# Minibinder substitutions against Kutzneria ClpS

The target was the ATP-dependent Clp protease adaptor protein ClpS from Kutzneria.

Target sequence: MKQWQVVVHDDAVNFYAVVVDVLNRVGGLSYDNAIEAAKRIQETGMVAISSTSQHAAELTAVRLRGYGLDATIAWSKS

Starting binder sequence: SEEEIRQERLLNFAFRFIVQVIKDEPGLSEAEVSKKALKKLRENYPEFKNVSEEEFAKIAKEDMKNEAKIIKHDLQ

Co-folded model of the target and the binder:
Amino acid sequence: MKQWQVVVHDDAVNFYAVVVDVLNRVGGLSYDNAIEAAKRIQETGMVAISSTSQHAAELTAVRLRGYGLDATIAWSKS
Amino acid sequence: SEEEIRQERLLNFAFRFIVQVIKDEPGLSEAEVSKKALKKLRENYPEFKNVSEEEFAKIAKEDMKNEAKIIKHDLQ
Repeated sequence: MKQWQVVVHDDAVNFYAVVVDVLNRVGGLSYDNAIEAAKRIQETGMVAISSTSQHAAELTAVRLRGYGLDATIAWSKS
Repeated sequence: SEEEIRQERLLNFAFRFIVQVIKDEPGLSEAEVSKKALKKLRENYPEFKNVSEEEFAKIAKEDMKNEAKIIKHDLQ
């Protein structure tokens, strides 16, 4: 099944704890899911977070970029 | 609202500077971390120049607790 996703990429700027905090506060992830997502970024270079629509994904990506994360959107299979 | 956005920005940037100070100078007390991080916040984001030391100390206390929790979870 295809869905819109927010894709957060690894970067050399942000500390791990900062990535977790931004994903929790801005990315809408629970504390535990934000930690898991940040770990996945470290392990594989990126994480994909499902979104309900293109507009929702775009808004989240813009907000995450506003706090220094490298975020894009994608239309992909889950 | 504008006030909610300002608060979100404050909390996000405060955490970033709290983490930065902890990483740069391991072993500082909570009060020392708070003071140094507030200085960085005011220098980089003039919109927060009037955040008091007392107000920021409350944020720093929670931020340091959260940073410790995140780091502990990562080690597991």

All structures were computed and all effects came from comparing predicted interfaces, so nothing here was measured.

## Contacts with target Tyr67, Arg25 and Tyr31

In trial 1, with p.Glu8Arg and p.Phe15Leu, the binder's predicted affinity fell steeply, and it could not be placed reliably on the target. In binder helix 1, Glu8 had formed a salt bridge with target Arg63 and a hydrogen bond to target Tyr67, while Phe15 had rested against target Ala17, Val18 and Asp21. Charge repulsion from arginine, the smaller surface of leucine, or both may have been responsible. The starting design remained the parent, the running best on which each trial was built.

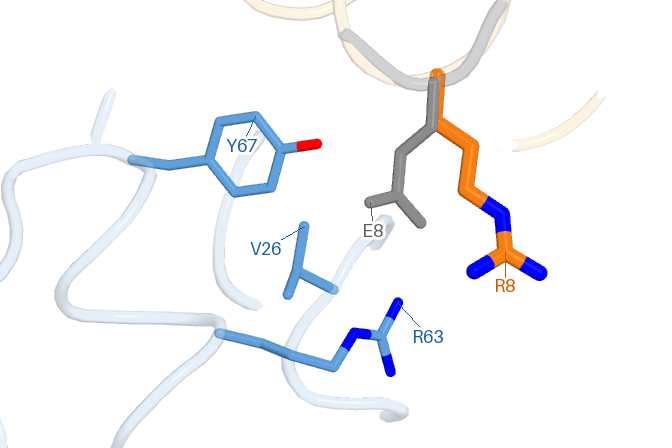
Close-up of p.Glu8Arg laid onto the parent's pose, with the old side chain gray, the new one orange, and target Val26, Arg63 and Tyr67 blue. Here and below, any dashes link polar atoms that lie close in one sampled model; the description keeps to bonds found in a majority of the models.

Trial 2 paired p.Phe13Ser with p.Asn66Ile, and the predicted consequence was greatly weakened binding, with no dependable pose. Binder Phe13 had leaned on target Tyr67, a contact that the small serine would struggle to supply. Binder Asn66, in helix 3, had shared a backbone hydrogen bond with target Tyr31. The two effects could not be separated, and the pair was dropped.

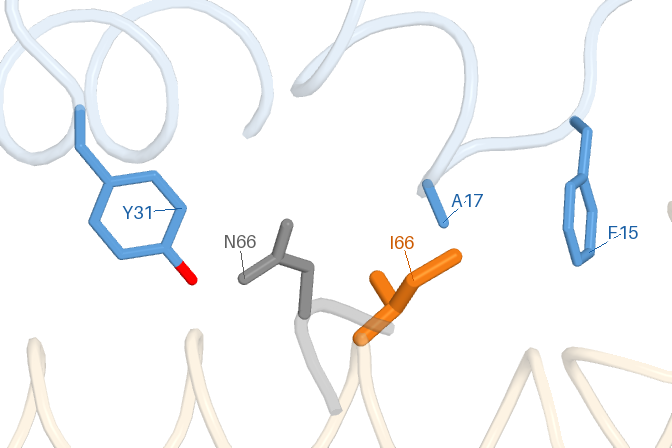
Close-up of p.Asn66Ile with target Phe15, Ala17 and Tyr31.

Binding-wise, the p.Arg16Pro variant of trial 3 was predicted to be severely impaired, and it was discarded. Binder Arg16 had hydrogen-bonded to target Asn14 and the backbone of target Tyr67. Proline cannot donate those bonds and tends to disrupt helices, either of which could explain why no credible complex emerged.

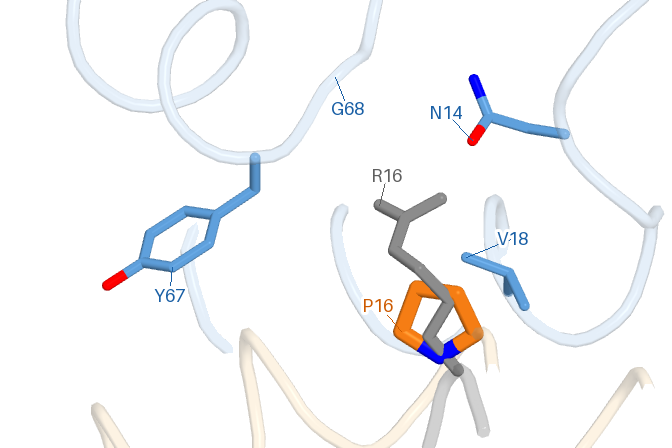
Close-up of p.Arg16Pro on the parent's pose, with target Asn14, Val18, Tyr67 and Gly68.

With p.Leu11Ala in trial 4, predicted affinity rose, and the variant became the parent. Alanine touched target Arg25, as leucine had. Elsewhere, binder Arg9 gained a backbone hydrogen bond with target Tyr67, binder Ile70 gained one with target Tyr31, and binder Val19 reached target Ala17. The smaller side chain may have let the helices settle differently in this background.

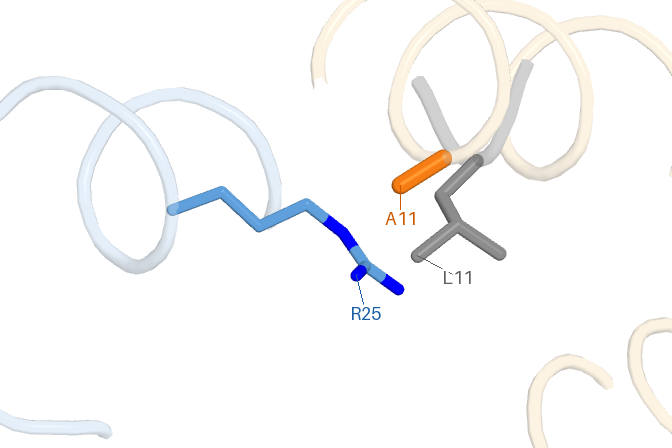
Close-up of p.Leu11Ala with target Arg25.

In trial 5, the modelled consequence of p.Ala11Glu and p.Phe15Glu was much weaker binding, without a settled pose. Glutamate at binder position 11 could in principle have paired with target Arg25. At position 15, however, it replaced an aromatic ring with a negative charge beside target Asp21 and the nonpolar Ala17 and Val18, a plausible mismatch. Neither substitution was kept.

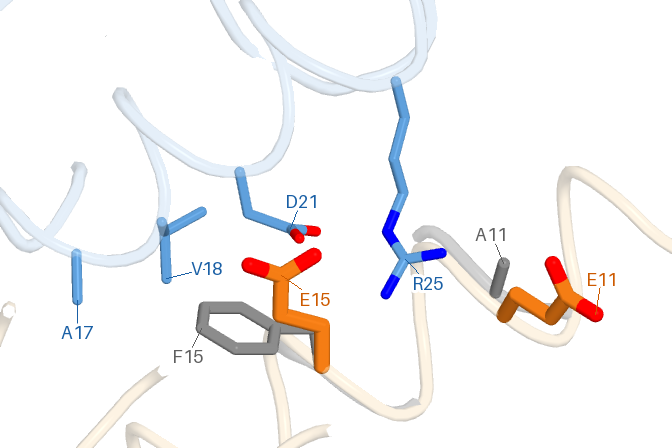
Close-up of p.Phe15Glu and p.Ala11Glu on the parent's pose, with target Ala17, Val18, Asp21 and Arg25.

## Charged positions in helices 1 and 3

Trial 6 combined p.Glu8Phe and p.Asp63Gln, and binding-wise the variant was predicted to be badly impaired. Binder Glu8 and Asp63 had formed salt bridges with target Arg63 and Arg25, respectively. Neither neutral replacement could do so, which may explain why the binder's placement became uncertain. The parent stood.

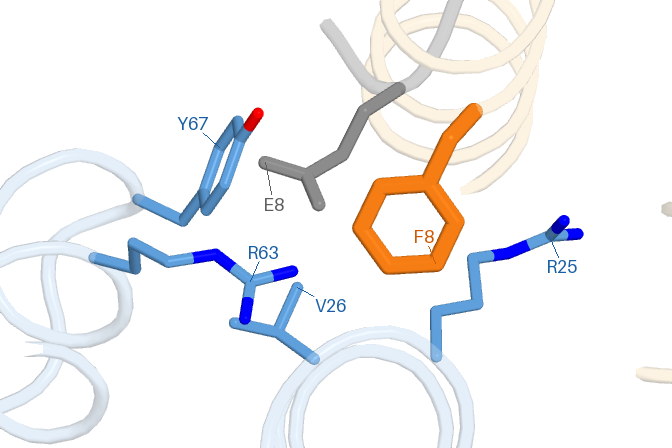
Close-up of p.Glu8Phe on the parent's pose, with target Arg25, Val26, Arg63 and Tyr67.

With p.Asp63Gln and p.His73Leu in trial 7, computed affinity dropped sharply, and the pair was set aside. The charge facing target Arg25 was again removed, along with the binder histidine that had lain against target Ile35. No trustworthy pose remained. Because p.Asp63Gln had a companion substitution both times, its own cost was unresolved.

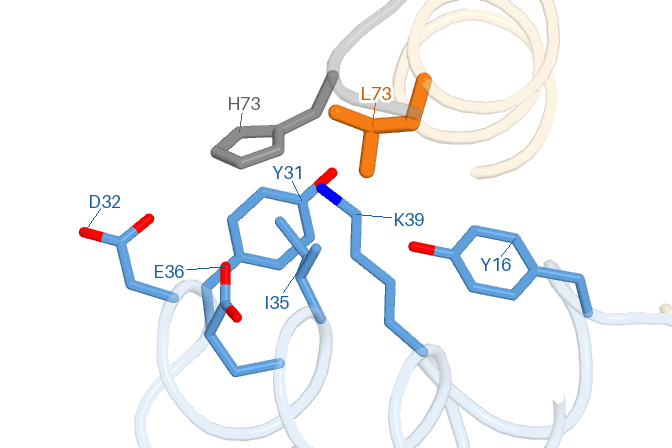
Close-up of p.His73Leu with target Tyr16, Tyr31, Asp32, Ile35, Glu36 and Lys39.

The expected consequence of p.Arg9Glu and p.Phe13Glu, in trial 8, was far weaker binding, with no clear docking position. Binder Arg9 and Phe13 had both contacted target Tyr67, and glutamates were probably poor substitutes for their broad, flat groups beside an aromatic ring. The parent was retained.

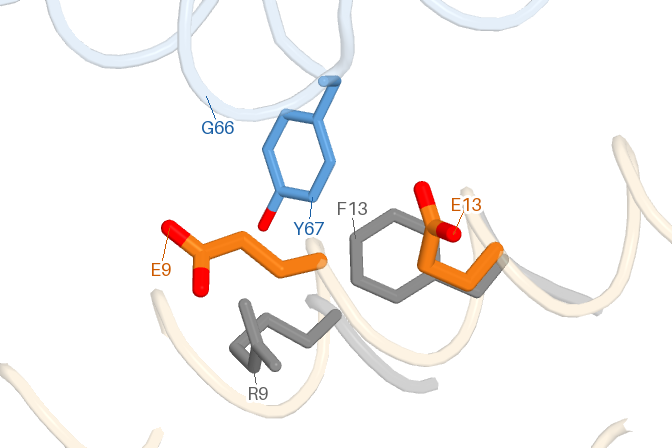
Close-up of p.Phe13Glu and p.Arg9Glu on the parent's pose, with target Gly66 and Tyr67.

## Around target Arg25, Tyr67 and Ala17

Binding-wise, the variant of trial 9, carrying p.Ile5Lys and p.Asn12Val, was predicted to be improved, and it became the parent. Binder Ile5 had only grazed target Tyr67, and Lys5 made no consistent contact. Binder Val12 kept asparagine's contact with Tyr67 and added target Arg25. Binder Glu8 also reached target Val26, although binder Arg9 lost its backbone hydrogen bond. A compact nonpolar residue may have suited the space between the tyrosine ring and the arginine's hydrocarbon stem, but valine was not tested alone.

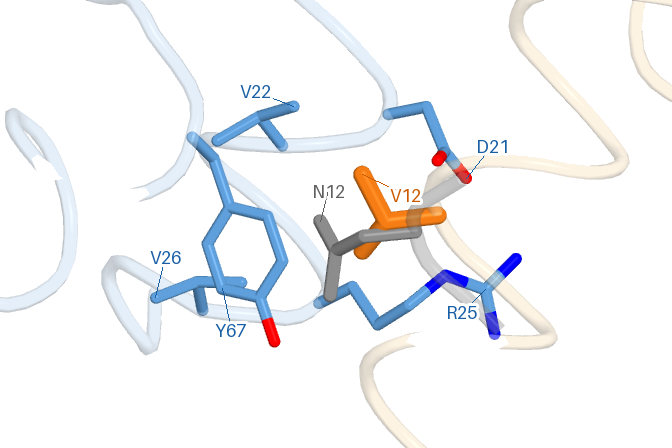
Close-up of p.Asn12Val with target Asp21, Val22, Arg25, Val26 and Tyr67.

With p.Ala11Leu and p.Glu67Asn in trial 10, modelled affinity increased, and both were carried forward. The restored binder Leu11 still touched target Arg25. In helix 3, Glu67 had scarcely met target Ala17, whereas Asn67 hydrogen-bonded to target Tyr31. Binder His73 left target Ile35 for contact with target Tyr16 and a hydrogen bond to target Gln42, while binder Phe15 and Val19 lost target Val18. The new polar contacts may have outweighed those losses, though neither substitution was isolated.

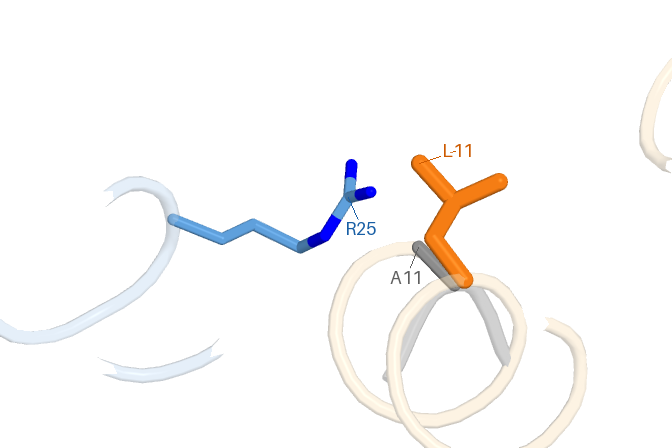
Close-up of p.Ala11Leu with target Arg25.

For trial 11, the predicted consequence of p.Arg9Asp and p.Ile71Gln was a large loss of binding, and the pose was unreliable. Binder Arg9 had lain along target Tyr67, which the short aspartate would cover poorly. Binder Ile71 had merely brushed target Ala17, so its contacts offered little explanation. Both substitutions were dropped.

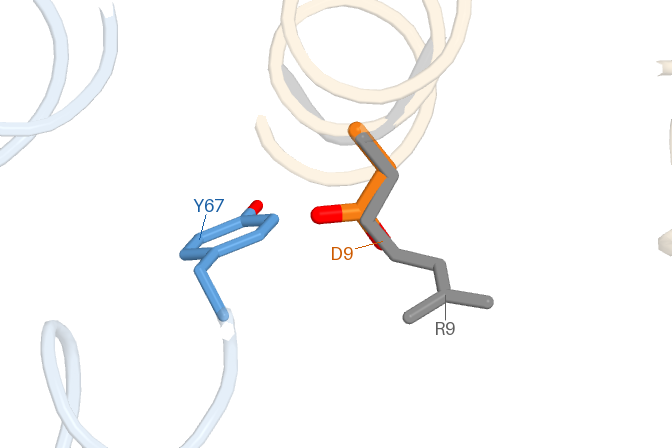
Close-up of p.Arg9Asp on the parent's pose, with target Tyr67.

## Binder positions 8, 12, 16 and 70

Binding-wise, the p.Glu8Lys variant of trial 12 was computed to be heavily impaired and was not kept. Binder Glu8 had touched target Val26 and Tyr67, hydrogen-bonded to the latter and paired with target Arg63. Reversing this charge alone left no convincing complex, probably because attraction to Arg63 became repulsion.

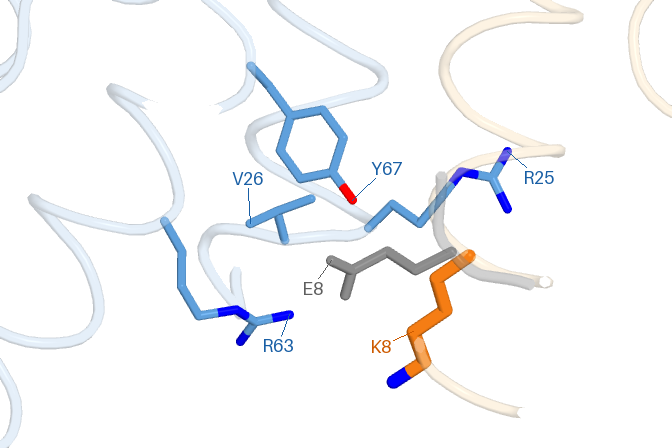
Close-up of p.Glu8Lys on the parent's pose, with target Arg25, Val26, Arg63 and Tyr67.

With p.Glu8Met and p.Val12Gln in trial 13, predicted affinity plunged, and the binder had no well-defined position. Methionine could not reproduce the salt bridge to target Arg63, and glutamine put a longer, polar group where valine had fitted against target Arg25 and Tyr67. Either could have mattered, and the parent was unchanged.

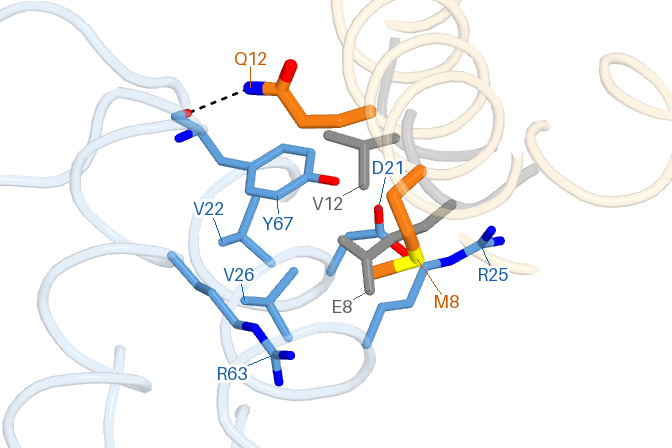
Close-up of p.Glu8Met and p.Val12Gln with target Asp21, Val22, Arg25, Val26, Arg63 and Tyr67.

In trial 14, the computed consequence of p.Arg16Leu and p.Ile70Thr was drastically weakened binding, with no secure pose. Binder Arg16 had touched target Val18 and hydrogen-bonded to the backbone of target Tyr67, a bond that leucine's side chain cannot make. Binder Ile70 had nestled among target Tyr16, Ala17, Val20, Tyr31 and Ile35, a hydrophobic patch probably ill served by the smaller, polar threonine. The pair was discarded.

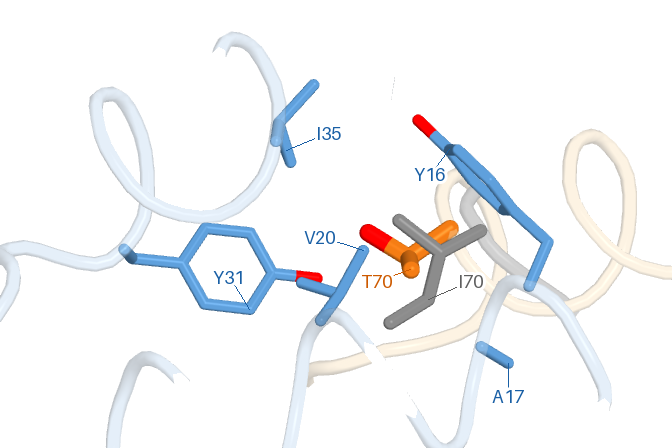
Close-up of p.Ile70Thr on the parent's pose, with target Tyr16, Ala17, Val20, Tyr31 and Ile35.

Binding-wise, the p.Glu8His variant of trial 15 was predicted to be greatly impaired, and the parent stayed. Histidine touched target Arg25 and Val26 and hydrogen-bonded to the Arg25 backbone, but gave up target Arg63 and Tyr67. Binder Phe15 and Val19 regained target Val18, and binder Arg16 bonded to target Asn14, while binder Asn67 and His73 lost the contacts acquired in trial 10. The new interactions apparently could not replace those that the glutamate had supported.

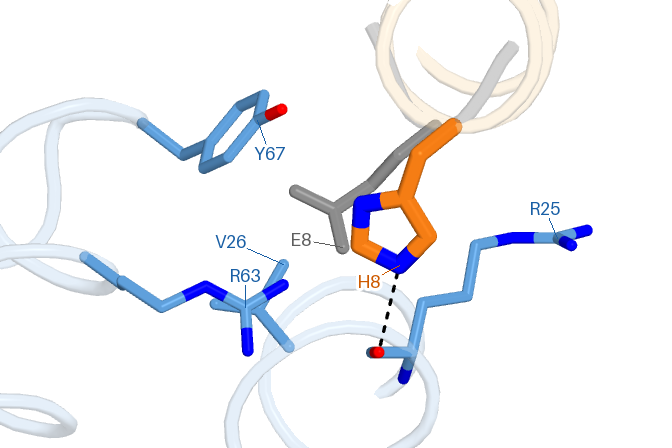
Close-up of p.Glu8His with target Arg25, Val26, Arg63 and Tyr67.

With p.Glu8Gln and p.Asp74Phe in trial 16, expected affinity fell a long way, and neither was retained. Binder Gln8, similar to glutamate in shape but uncharged, kept target Val26 and bonded to the target Arg25 backbone, leaving target Arg63 and Tyr67. Binder Asp74 had touched target Phe15 and Tyr16 and hydrogen-bonded to the backbone of target Tyr16 and Ala17, whereas Phe74 only touched Phe15. The hydrogen bonds from binder Asn67 and His73 also vanished. Losing either carboxylate could have contributed.

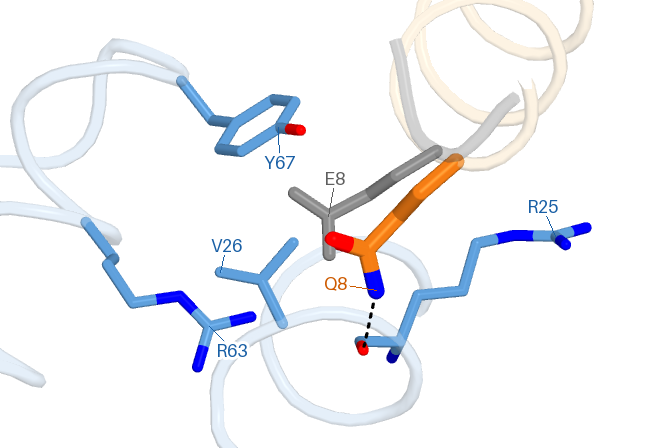
Close-up of p.Glu8Gln with target Arg25, Val26, Arg63 and Tyr67.

The predicted consequence of p.Val12Trp, in trial 17, was much weakened binding, and the variant was dropped. Binder Val12 had sat against target Arg25 and Tyr67. Tryptophan yielded no reliable pose, suggesting that it was too bulky for a site that had accommodated asparagine and valine.

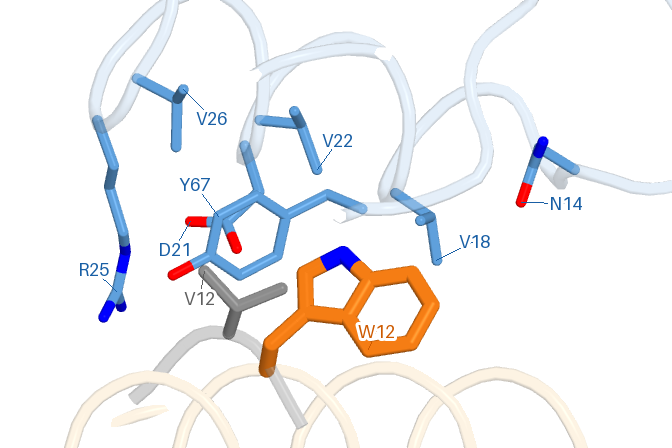
Close-up of p.Val12Trp with target Asn14, Val18, Asp21, Val22, Arg25, Val26 and Tyr67.

## The whole interface

The best design came from trial 10 and differed from the start by p.Ile5Lys, p.Asn12Val and p.Glu67Asn. It had a confidently modelled interface and was predicted to bind far better than the starting design.

Final binder sequence: SEEEKRQERLLVFAFRFIVQVIKDEPGLSEAEVSKKALKKLRENYPEFKNVSEEEFAKIAKEDMKNNAKIIKHDLQ

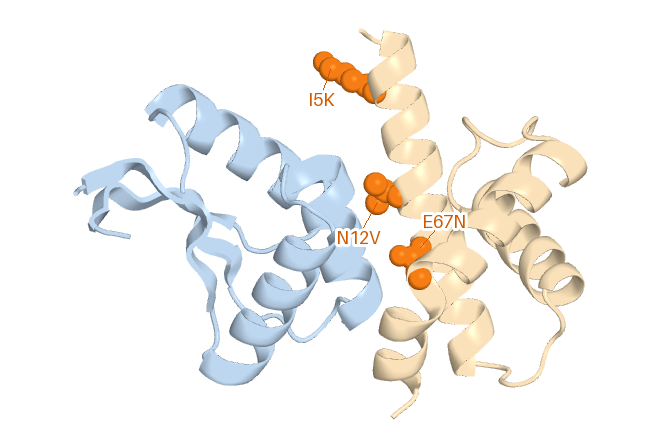
The final complex, with the target pale blue, the binder pale orange and side chains that differ from the start as orange spheres.

In binder helix 1, the predictions favored glutamate at position 8, facing target Arg63 and Tyr67, and every variant that replaced it fared far worse. They also favored a compact residue such as valine at 12 and arginine at 16 to reach the target backbone. Leucine and alanine were both accommodated at 11. On evidence from paired substitutions only, they supported Arg9 and Phe13 against target Tyr67, and an aromatic residue at 15 over target Ala17.

In binder helix 3, again from paired substitutions, the predictions favored hydrophobic Ile70 in the patch around target Tyr31, with hydrogen-bonding side chains nearby: Asn67 for target Tyr31, His73 for target Gln42 and Asp74 for the target backbone. They argued against neutral or positive residues at binder position 8, bulk at 12, proline at 16 and, less certainly, acids at 9, 13 and 15.